Interviewer: The target is a DUF2325 domain-containing protein from Bacillaceae: MNNTKKTIAIIGGDNKRTIEKLAKREGVNVLHHDGHVKGGGNRTLYKKYVRKADVVIILQGACCHESMYAMKDLCNVYSKPIDYQEGRGITGAFSKAVTLLSA

The starting binder is a nanobody: EVQLQASGGGLVQPGGSLRLSCAASGITISTYNMSWYRQAPGKQREVVATIQSDGSLYYQDSVEGRFTISRDMAKNTVYLQMNSLKPEDTAVYFCNALRQGKRVYNYWGQGTQVTVSS

Folding the sequences together gives this model.
């Protein structure tokens, strides 16, 4: 039970290779979406991510406002910690995620 | 020191009822989003019900109409009334307190086992 890997959801950015490398290094699962709104909306996928995630990080420089507000709302509904990384920095996002997991 | 002390789990037959309690100390629950989560063996934990600080309620679809989350401010305690229990409700249930502002406060209680079996 306490040995279950933690899951980080990251919204924003397109550097999946770096994200996967850092997730492996930190021993966590990662759910990633680029944060771009497409026809038909992303809310169903975002709901699934928020329900599975232990923490959520938004890359503010790489995520549209619609996605950011949807994730903020869903994290409030599902009682999930959320934080925001300025710009597009993946390393900074993981640092914030680790801090939230320790909270 | 913050503590969330969950209790009220047990073994019950399908169709039965249980009431879980989460007594909080070190925080005032009125300023927190208070949630019950559950985790079945081999599955990720999931939120079951939330009462937000403003009193707004959320229920997972599979429990809506059967479960009721409530709080007693005088006792600083959150409850989950579980009626019409089904085998699929079998899990360890956890109490969570979350408040986000400039800082994040995120506290977890110990789990209480709920087992629904004939």
């Amino acid at each position: 039970m306490n040995n279950t890997k933690k899951t980080i959801a990251i919204i924003g950015g397109d550097n999946k290779r770096t994200i996967e490398k850092l997730a492996k290094r930190e021993g966590v699962n990662v759910l990633h979406h680029d944060g771009h709104v497409k026809g038909g909306g992303n809310r169903t996928l975002y709901k699934k991510y928020v329900r599975k995630a232990d923490v959520v990080i938004i890359l503010q420089g790489a995520c549209c406002h619609e996605s950011m507000y949807a994730m903020k709302d869903l994290c409030n509904v599902y009682s999930k910690p959320i934080d925001y990384q300025e710009g597009r920095g993946i390393t900074g996002a993981f640092s914030k995620a680790v801090t939230l997991l320790s909270a | 020191e913050v503590q969330l002390q969950a209790s009220g789990g047990g073994l019950v037959q399908p169709g039965g009822s249980l009431r879980l309690s989460c007594a909080a100390s070190g925080i005032t629950i009125s300023t927190y989003n208070m949630s019950w989560y559950r985790q079945a063996p081999g599955k990720q934990r999931e939120v079951v019900a939330t009462i937000q600080s403003d009193g707004s309620l959320y229920y997972q679809d599979s429990v809506e109409g059967r479960f009721t989350i409530s709080r007693d401010m005088a006792k600083n305690t959150v409850y989950l009334q579980m009626n019409s229990l089904k085998p699929e409700d079998t899990a360890v249930y956890f109490c969570n307190a979350l408040r986000q502002g400039k800082r994040v406060y995120n506290y977890w209680g110990q789990g209480t086992q709920v087992t629904v079996s004939s």

With residues numbered sequentially along each chain, how does it sit?

Designer: It lies against target residues N76 to I82, where a helix runs through a loop into a strand. In CDR1, N33 hydrogen-bonds to target N76, and S35 to target S79. In CDR2, Q52 also bonds to N76, while Y58 rests against V77 and Y78. In CDR3, L98 covers the target's S79, K80 and P81, Q100 bonds to the backbone of I82, and V104 meets L100. The framework contributes too, with Y37 bonding to the backbone of target S79. All structures and binding outcomes here are predictions from a modelled interface, not measurements.

Interviewer: Tell me if S35L+Q52Y+V104F compromises binding.

Designer: Yes, binding is predicted to suffer. Each change adds bulk, replacing the serine that bonds to target S79, the glutamine that bonds to N76 and the valine against L100. The variant has no reliable pose, and I can't single out one change. The starting sequence remains the working design.

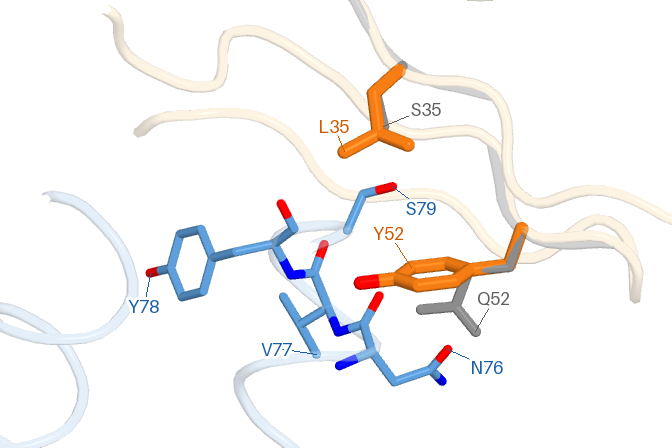
Q52Y and S35L near target N76 to S79, laid onto the earlier pose, with old side chains gray, new ones orange and target residues blue. These views use one predicted model apiece and draw its polar contacts as dashes; the text goes by what most predictions agree on, which may be fewer bonds.

Interviewer: How would you characterise the impact of Q100M on the bound state?

Designer: The modelled bound state is destabilised. In CDR3, the glutamine lies against target P81 and bonds to the backbone of I82. Methionine has similar reach but no amide, which may be why no convincing placement emerges. The glutamine stays.

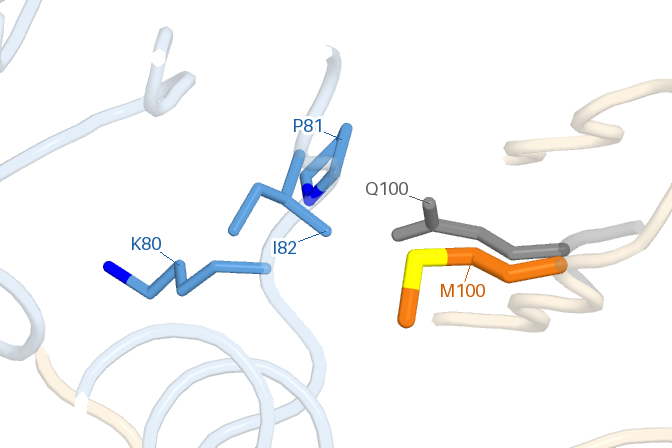
Q100M laid onto the earlier pose, beside target K80, P81 and I82.

Interviewer: Does N106L reduce how well the binder holds onto the target?

Designer: No, the predicted hold becomes firmer. This CDR3 asparagine only grazes target P81 and A103, whereas leucine settles against them. Those side chains are nonpolar, so a hydrocarbon probably suits them better than an amide. Although binder Y58 loses touch with target V77, N106L enters the working design.

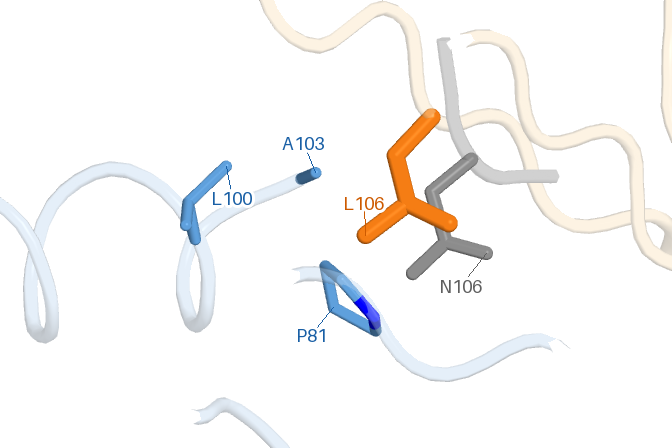
N106L with target P81, L100 and A103.

Interviewer: What does Q100N do to binding?

Designer: It strengthens predicted binding. In the working design, the glutamine bonds to the backbone of target K80 and I82. Asparagine, one carbon shorter, preserves that bonding and also nestles against I82, while binder V104 gains contact with target D83. The shorter amide may let CDR3 sit more snugly. It is carried forward.

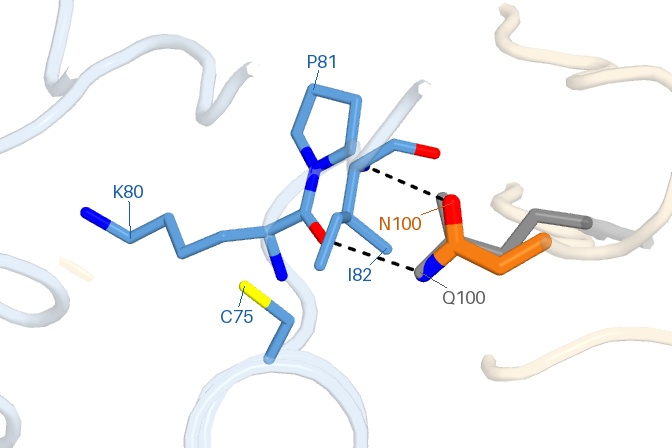
Q100N with target C75, K80, P81 and I82.

Interviewer: Might the T50I+D54S+Y58L variant be expected to bind more poorly?

Designer: No, it is expected to bind better. All of these are in CDR2. Threonine 50 hardly reaches target S79, but isoleucine presses against Y78 and S79. Leucine 58 keeps the tyrosine's contact with Y78 and recovers V77. Binder position 54 has no lasting contact with either side chain. Improved nonpolar packing at the helix end is plausible, though this variant alone can't divide the credit. All three join the working design.

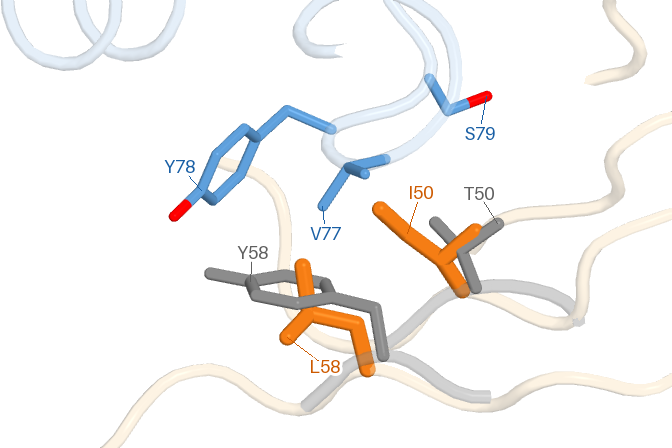
Y58L and T50I beside target V77, Y78 and S79.

Interviewer: Should the S35F variant bind worse than the working design?

Designer: Yes, far worse by prediction. The small CDR1 serine hydrogen-bonds to target S79. Phenylalanine can't make that bond and needs much more room, and the model finds no dependable pose. The earlier variant containing S35L also lost ground, which is consistent with a tight, polar site. Serine stays.

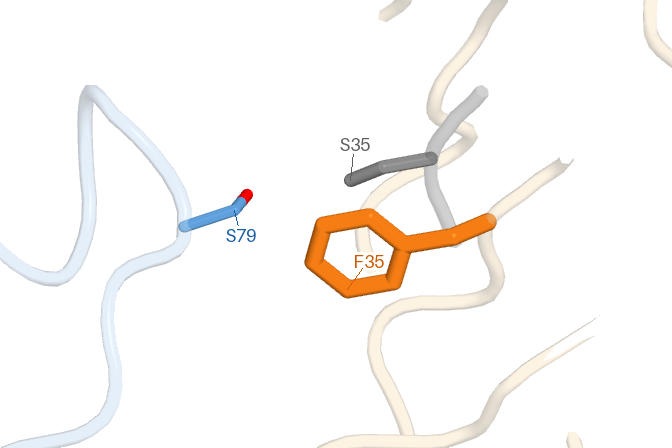
S35F beside target S79.

Interviewer: Tell me if the reversion I50T compromises binding.

Designer: Yes, modelled binding is compromised. Isoleucine's packing on target Y78 and S79 shrinks to a glancing contact with S79, and a new bond from binder Q52 to the backbone of target N76 doesn't compensate. This isolates one of the CDR2 changes and shows that isoleucine contributes, probably by filling space that threonine leaves open. I50 is retained.

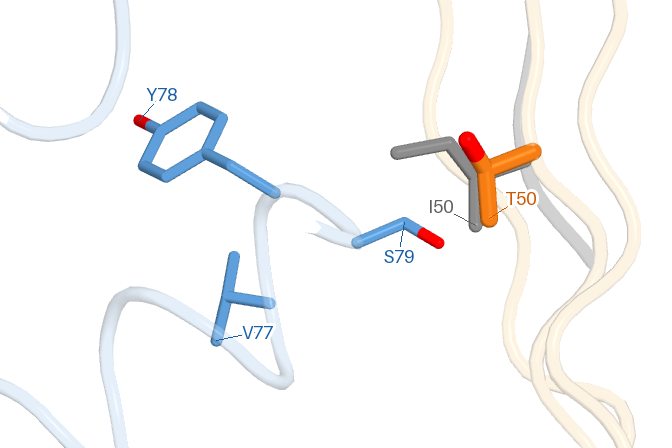
I50T with target V77, Y78 and S79.

Interviewer: How does I50T+Q52E+L106R affect the bound state?

Designer: It is predicted to be greatly destabilised, with no trustworthy pose. The variant gives up I50, puts a negative charge where Q52 skims target N76 and V77, and puts a positive one where L106 meets nonpolar P81 and A103. I50T is already unfavorable alone; the charges may add to the cost, but their shares are unknown. Nothing is kept.

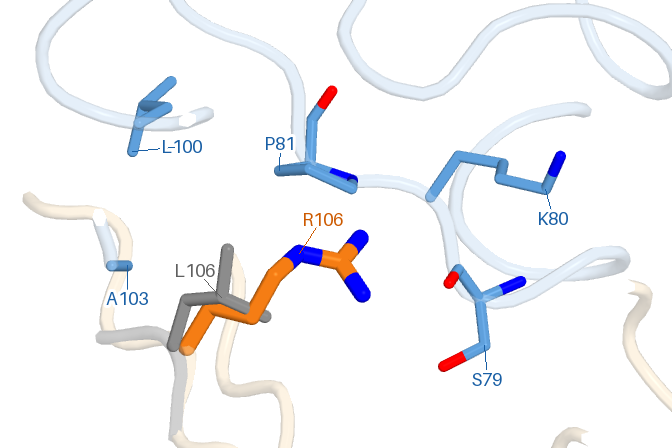
L106R laid onto the earlier pose, with target S79, K80, P81, L100 and A103.

Interviewer: Does I50H reduce the binder's hold?

Designer: Yes, the computed hold is reduced. Histidine still lies against target Y78 and S79, and even adds a bond to the backbone of V77. But binder S35 and Y37 lose their bonds to S79, while N33 picks one up and framework Q44 shifts from target T4 to N3. The ring seems to gain its own bond by unsettling its neighbours. Isoleucine stays.

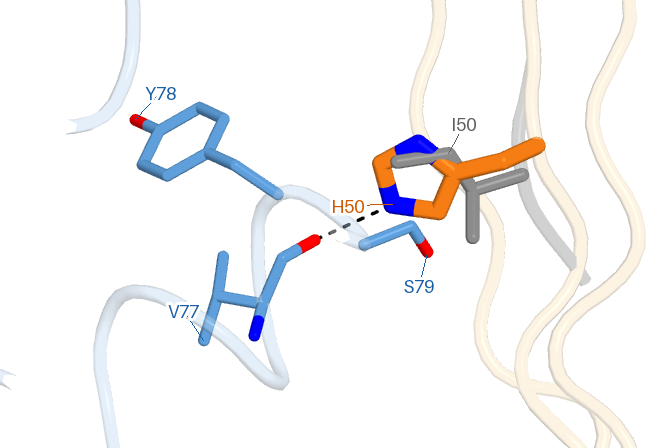
I50H with target V77, Y78 and S79.

Interviewer: What does N33Q do to binding?

Designer: It weakens predicted binding sharply. The CDR1 asparagine bonds to the side chain and backbone of target N76, and so does glutamine. The only contact lost is binder L58 against target V77. The extra length might nudge the binder out of place, but the contacts don't account for so large a drop. N33 remains.

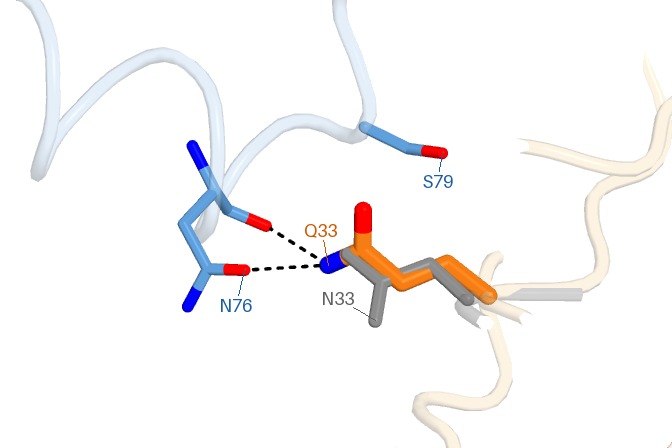
N33Q with target N76 and S79.

Interviewer: Might N33H be expected to bind more poorly?

Designer: Yes, much poorer binding is expected. Histidine bonds to the side chain of target N76 but loses the backbone. Since glutamine keeps that bonding and also fares badly, I suspect asparagine's exact size and geometry matter as well as its polarity. The working design is unchanged.

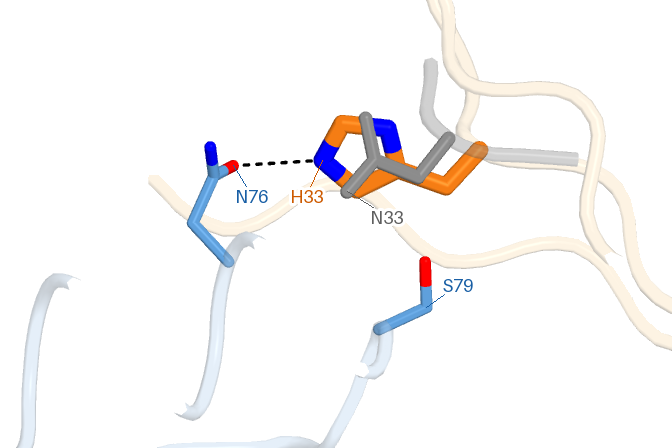
N33H beside target N76 and S79.

Interviewer: Should I50K+L58W+L98V bind worse than the working design?

Designer: Yes, it is predicted to be far worse. It brings a charge to where I50 meets target Y78 and S79, a large ring to where L58 meets V77 and Y78, and a shorter side chain to where L98 covers S79 to P81. No credible pose results. Any of these could spoil the packing, and none is adopted.

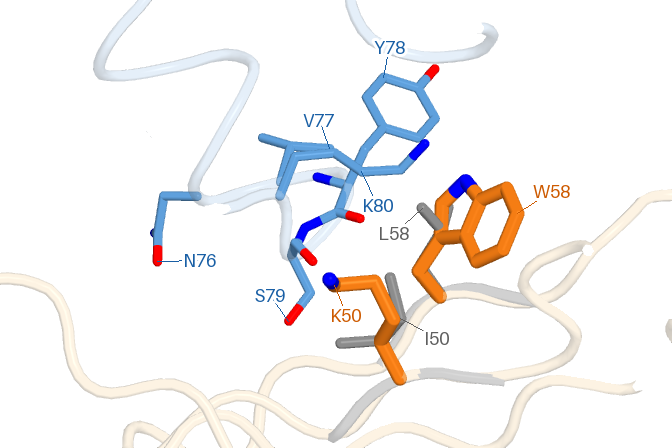
I50K and L58W laid onto the earlier pose, along target N76 to K80.

Interviewer: Tell me if V104L compromises binding.

Designer: Yes, severely, in the model. This CDR3 valine rests on target D83 and L100. Leucine keeps L100 but trades D83 for P81 and I82, and binder L106 loses target A103. The longer side chain may intrude on the patch that L106 occupies, so even a conservative change can be costly. Valine stays.

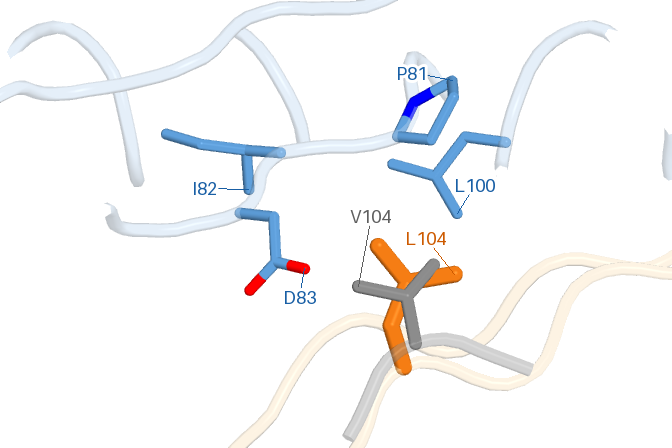
V104L among target P81, I82, D83 and L100.

Interviewer: How would you characterise the impact of L98A on the bound state?

Designer: The predicted bound state is strongly destabilised. In CDR3, leucine spans the target loop from S79 to P81, in the middle of the interface. Alanine's methyl group probably leaves a gap there, and the variant finds no settled pose. Leucine is kept.

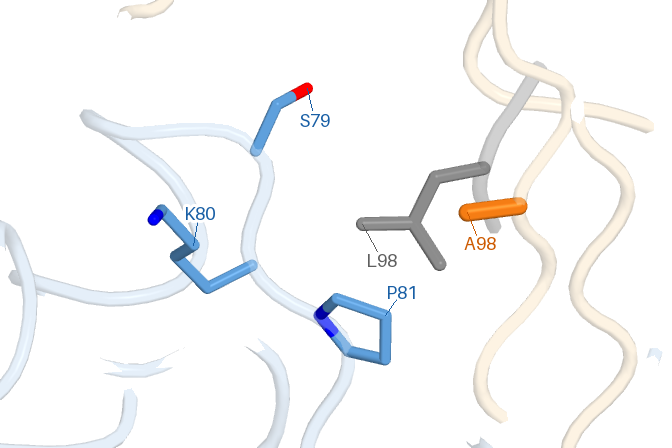
L98A facing target S79, K80 and P81.

Interviewer: Does N100L loosen the binder's hold?

Designer: Yes, the modelled hold is much looser. Leucine is close to asparagine in size and touches target C75, N76 and I82, but its side chain can't bond to the backbone of K80 and I82. Binder L58 also loses target V77, and V104 loses D83. Taken with the methionine result, this suggests the exposed target backbone needs a polar partner. N100 stays.

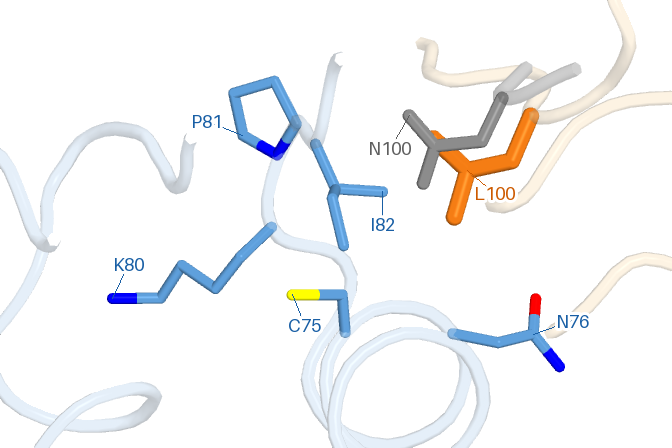
N100L with target C75, N76, K80, P81 and I82.

Interviewer: What does L98P do to binding?

Designer: It greatly weakens predicted binding, leaving no pose I would trust. Proline lacks leucine's reach over target S79, K80 and P81. It also restricts the binder's backbone and removes its amide hydrogen, which could distort the base of CDR3. It isn't adopted.

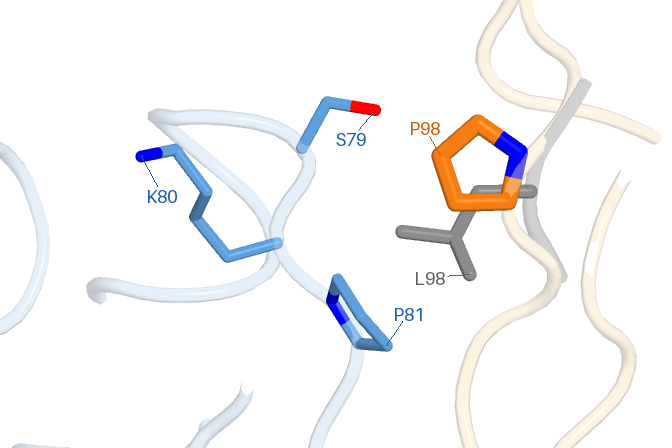
L98P laid onto the earlier pose, by target S79, K80 and P81.

Interviewer: Might L98F be expected to bind more poorly?

Designer: Yes, far poorer binding is expected. Phenylalanine covers the same target residues as leucine, but the surrounding bonds rearrange. Binder S35 and Y37 let go of target S79, and N33 loses the side chain of N76. New bonds from N33 to S79 and from N100 to N76 don't make up for it. With smaller residues also faring badly, the space appears to be leucine-sized, and L98 stays.

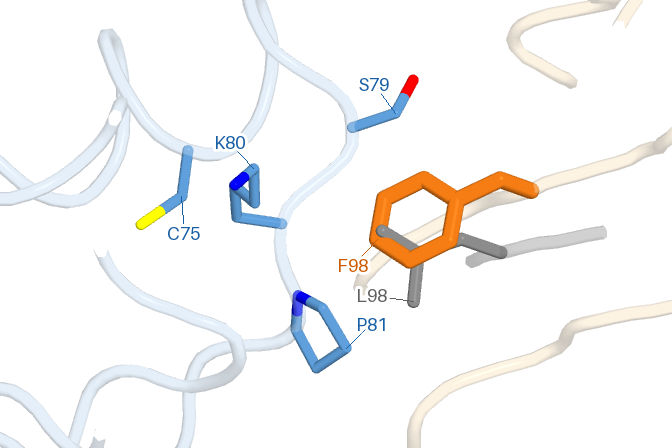
L98F with target C75, S79, K80 and P81.

Interviewer: Should N33T bind worse than the working design?

Designer: Yes, much worse by prediction. Threonine loses the hydrogen bonding to target N76 and merely rests against S79. It is polar, but probably too short to reach as asparagine does, so N33 is retained.

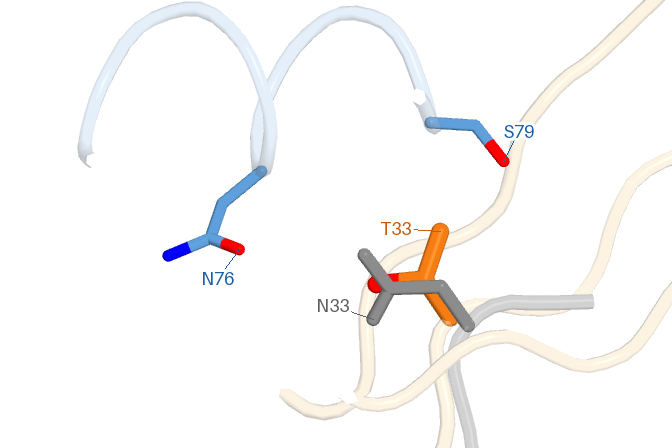
N33T near target N76 and S79.

Interviewer: Which design comes out best overall?

Designer: The one carrying T50I+D54S+Y58L+Q100N+N106L. It has a confidently modelled interface and is predicted to bind far better than the start.

Its sequence is: EVQLQASGGGLVQPGGSLRLSCAASGITISTYNMSWYRQAPGKQREVVAIIQSSGSLLYQDSVEGRFTISRDMAKNTVYLQMNSLKPEDTAVYFCNALRNGKRVYLYWGQGTQVTVSS

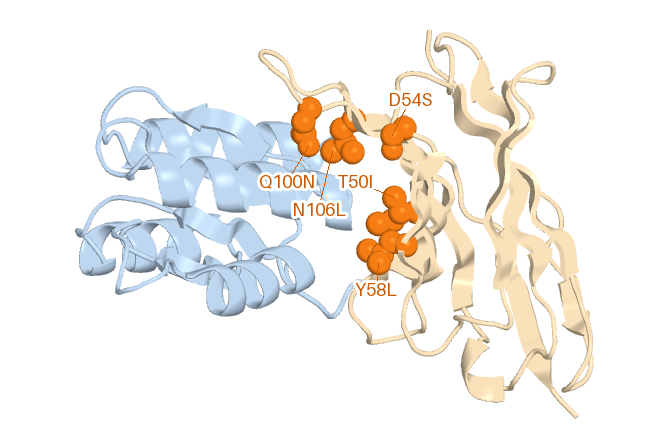
The whole final complex, with the target pale blue, the binder pale orange and side chains that differ from the start as orange spheres.

Interviewer: So what does this target want from a binder?

Designer: The predictions favor compact polar groups along target N76 to I82, with closely fitted nonpolar side chains around them. The polar set is binder N33 for target N76, S35 and Y37 for S79, and N100 for the backbone of K80 and I82. The nonpolar set is I50 against target Y78 and S79, L98 over S79 to P81, V104 against D83 and L100, and L106 on P81 and A103. L58 fits against V77 and Y78, though its benefit, like that of S54, is never isolated.

They argue against nonpolar residues at binder position 100, added bulk at 35 or 104, threonine or histidine at 50, and any of the tested replacements for N33 or L98. Charges at 50 and 106 look unpromising, but appear only alongside other changes. Above all, a new contact is predicted to be a poor bargain when it displaces the hydrogen bonds or packing that neighbouring residues already provide.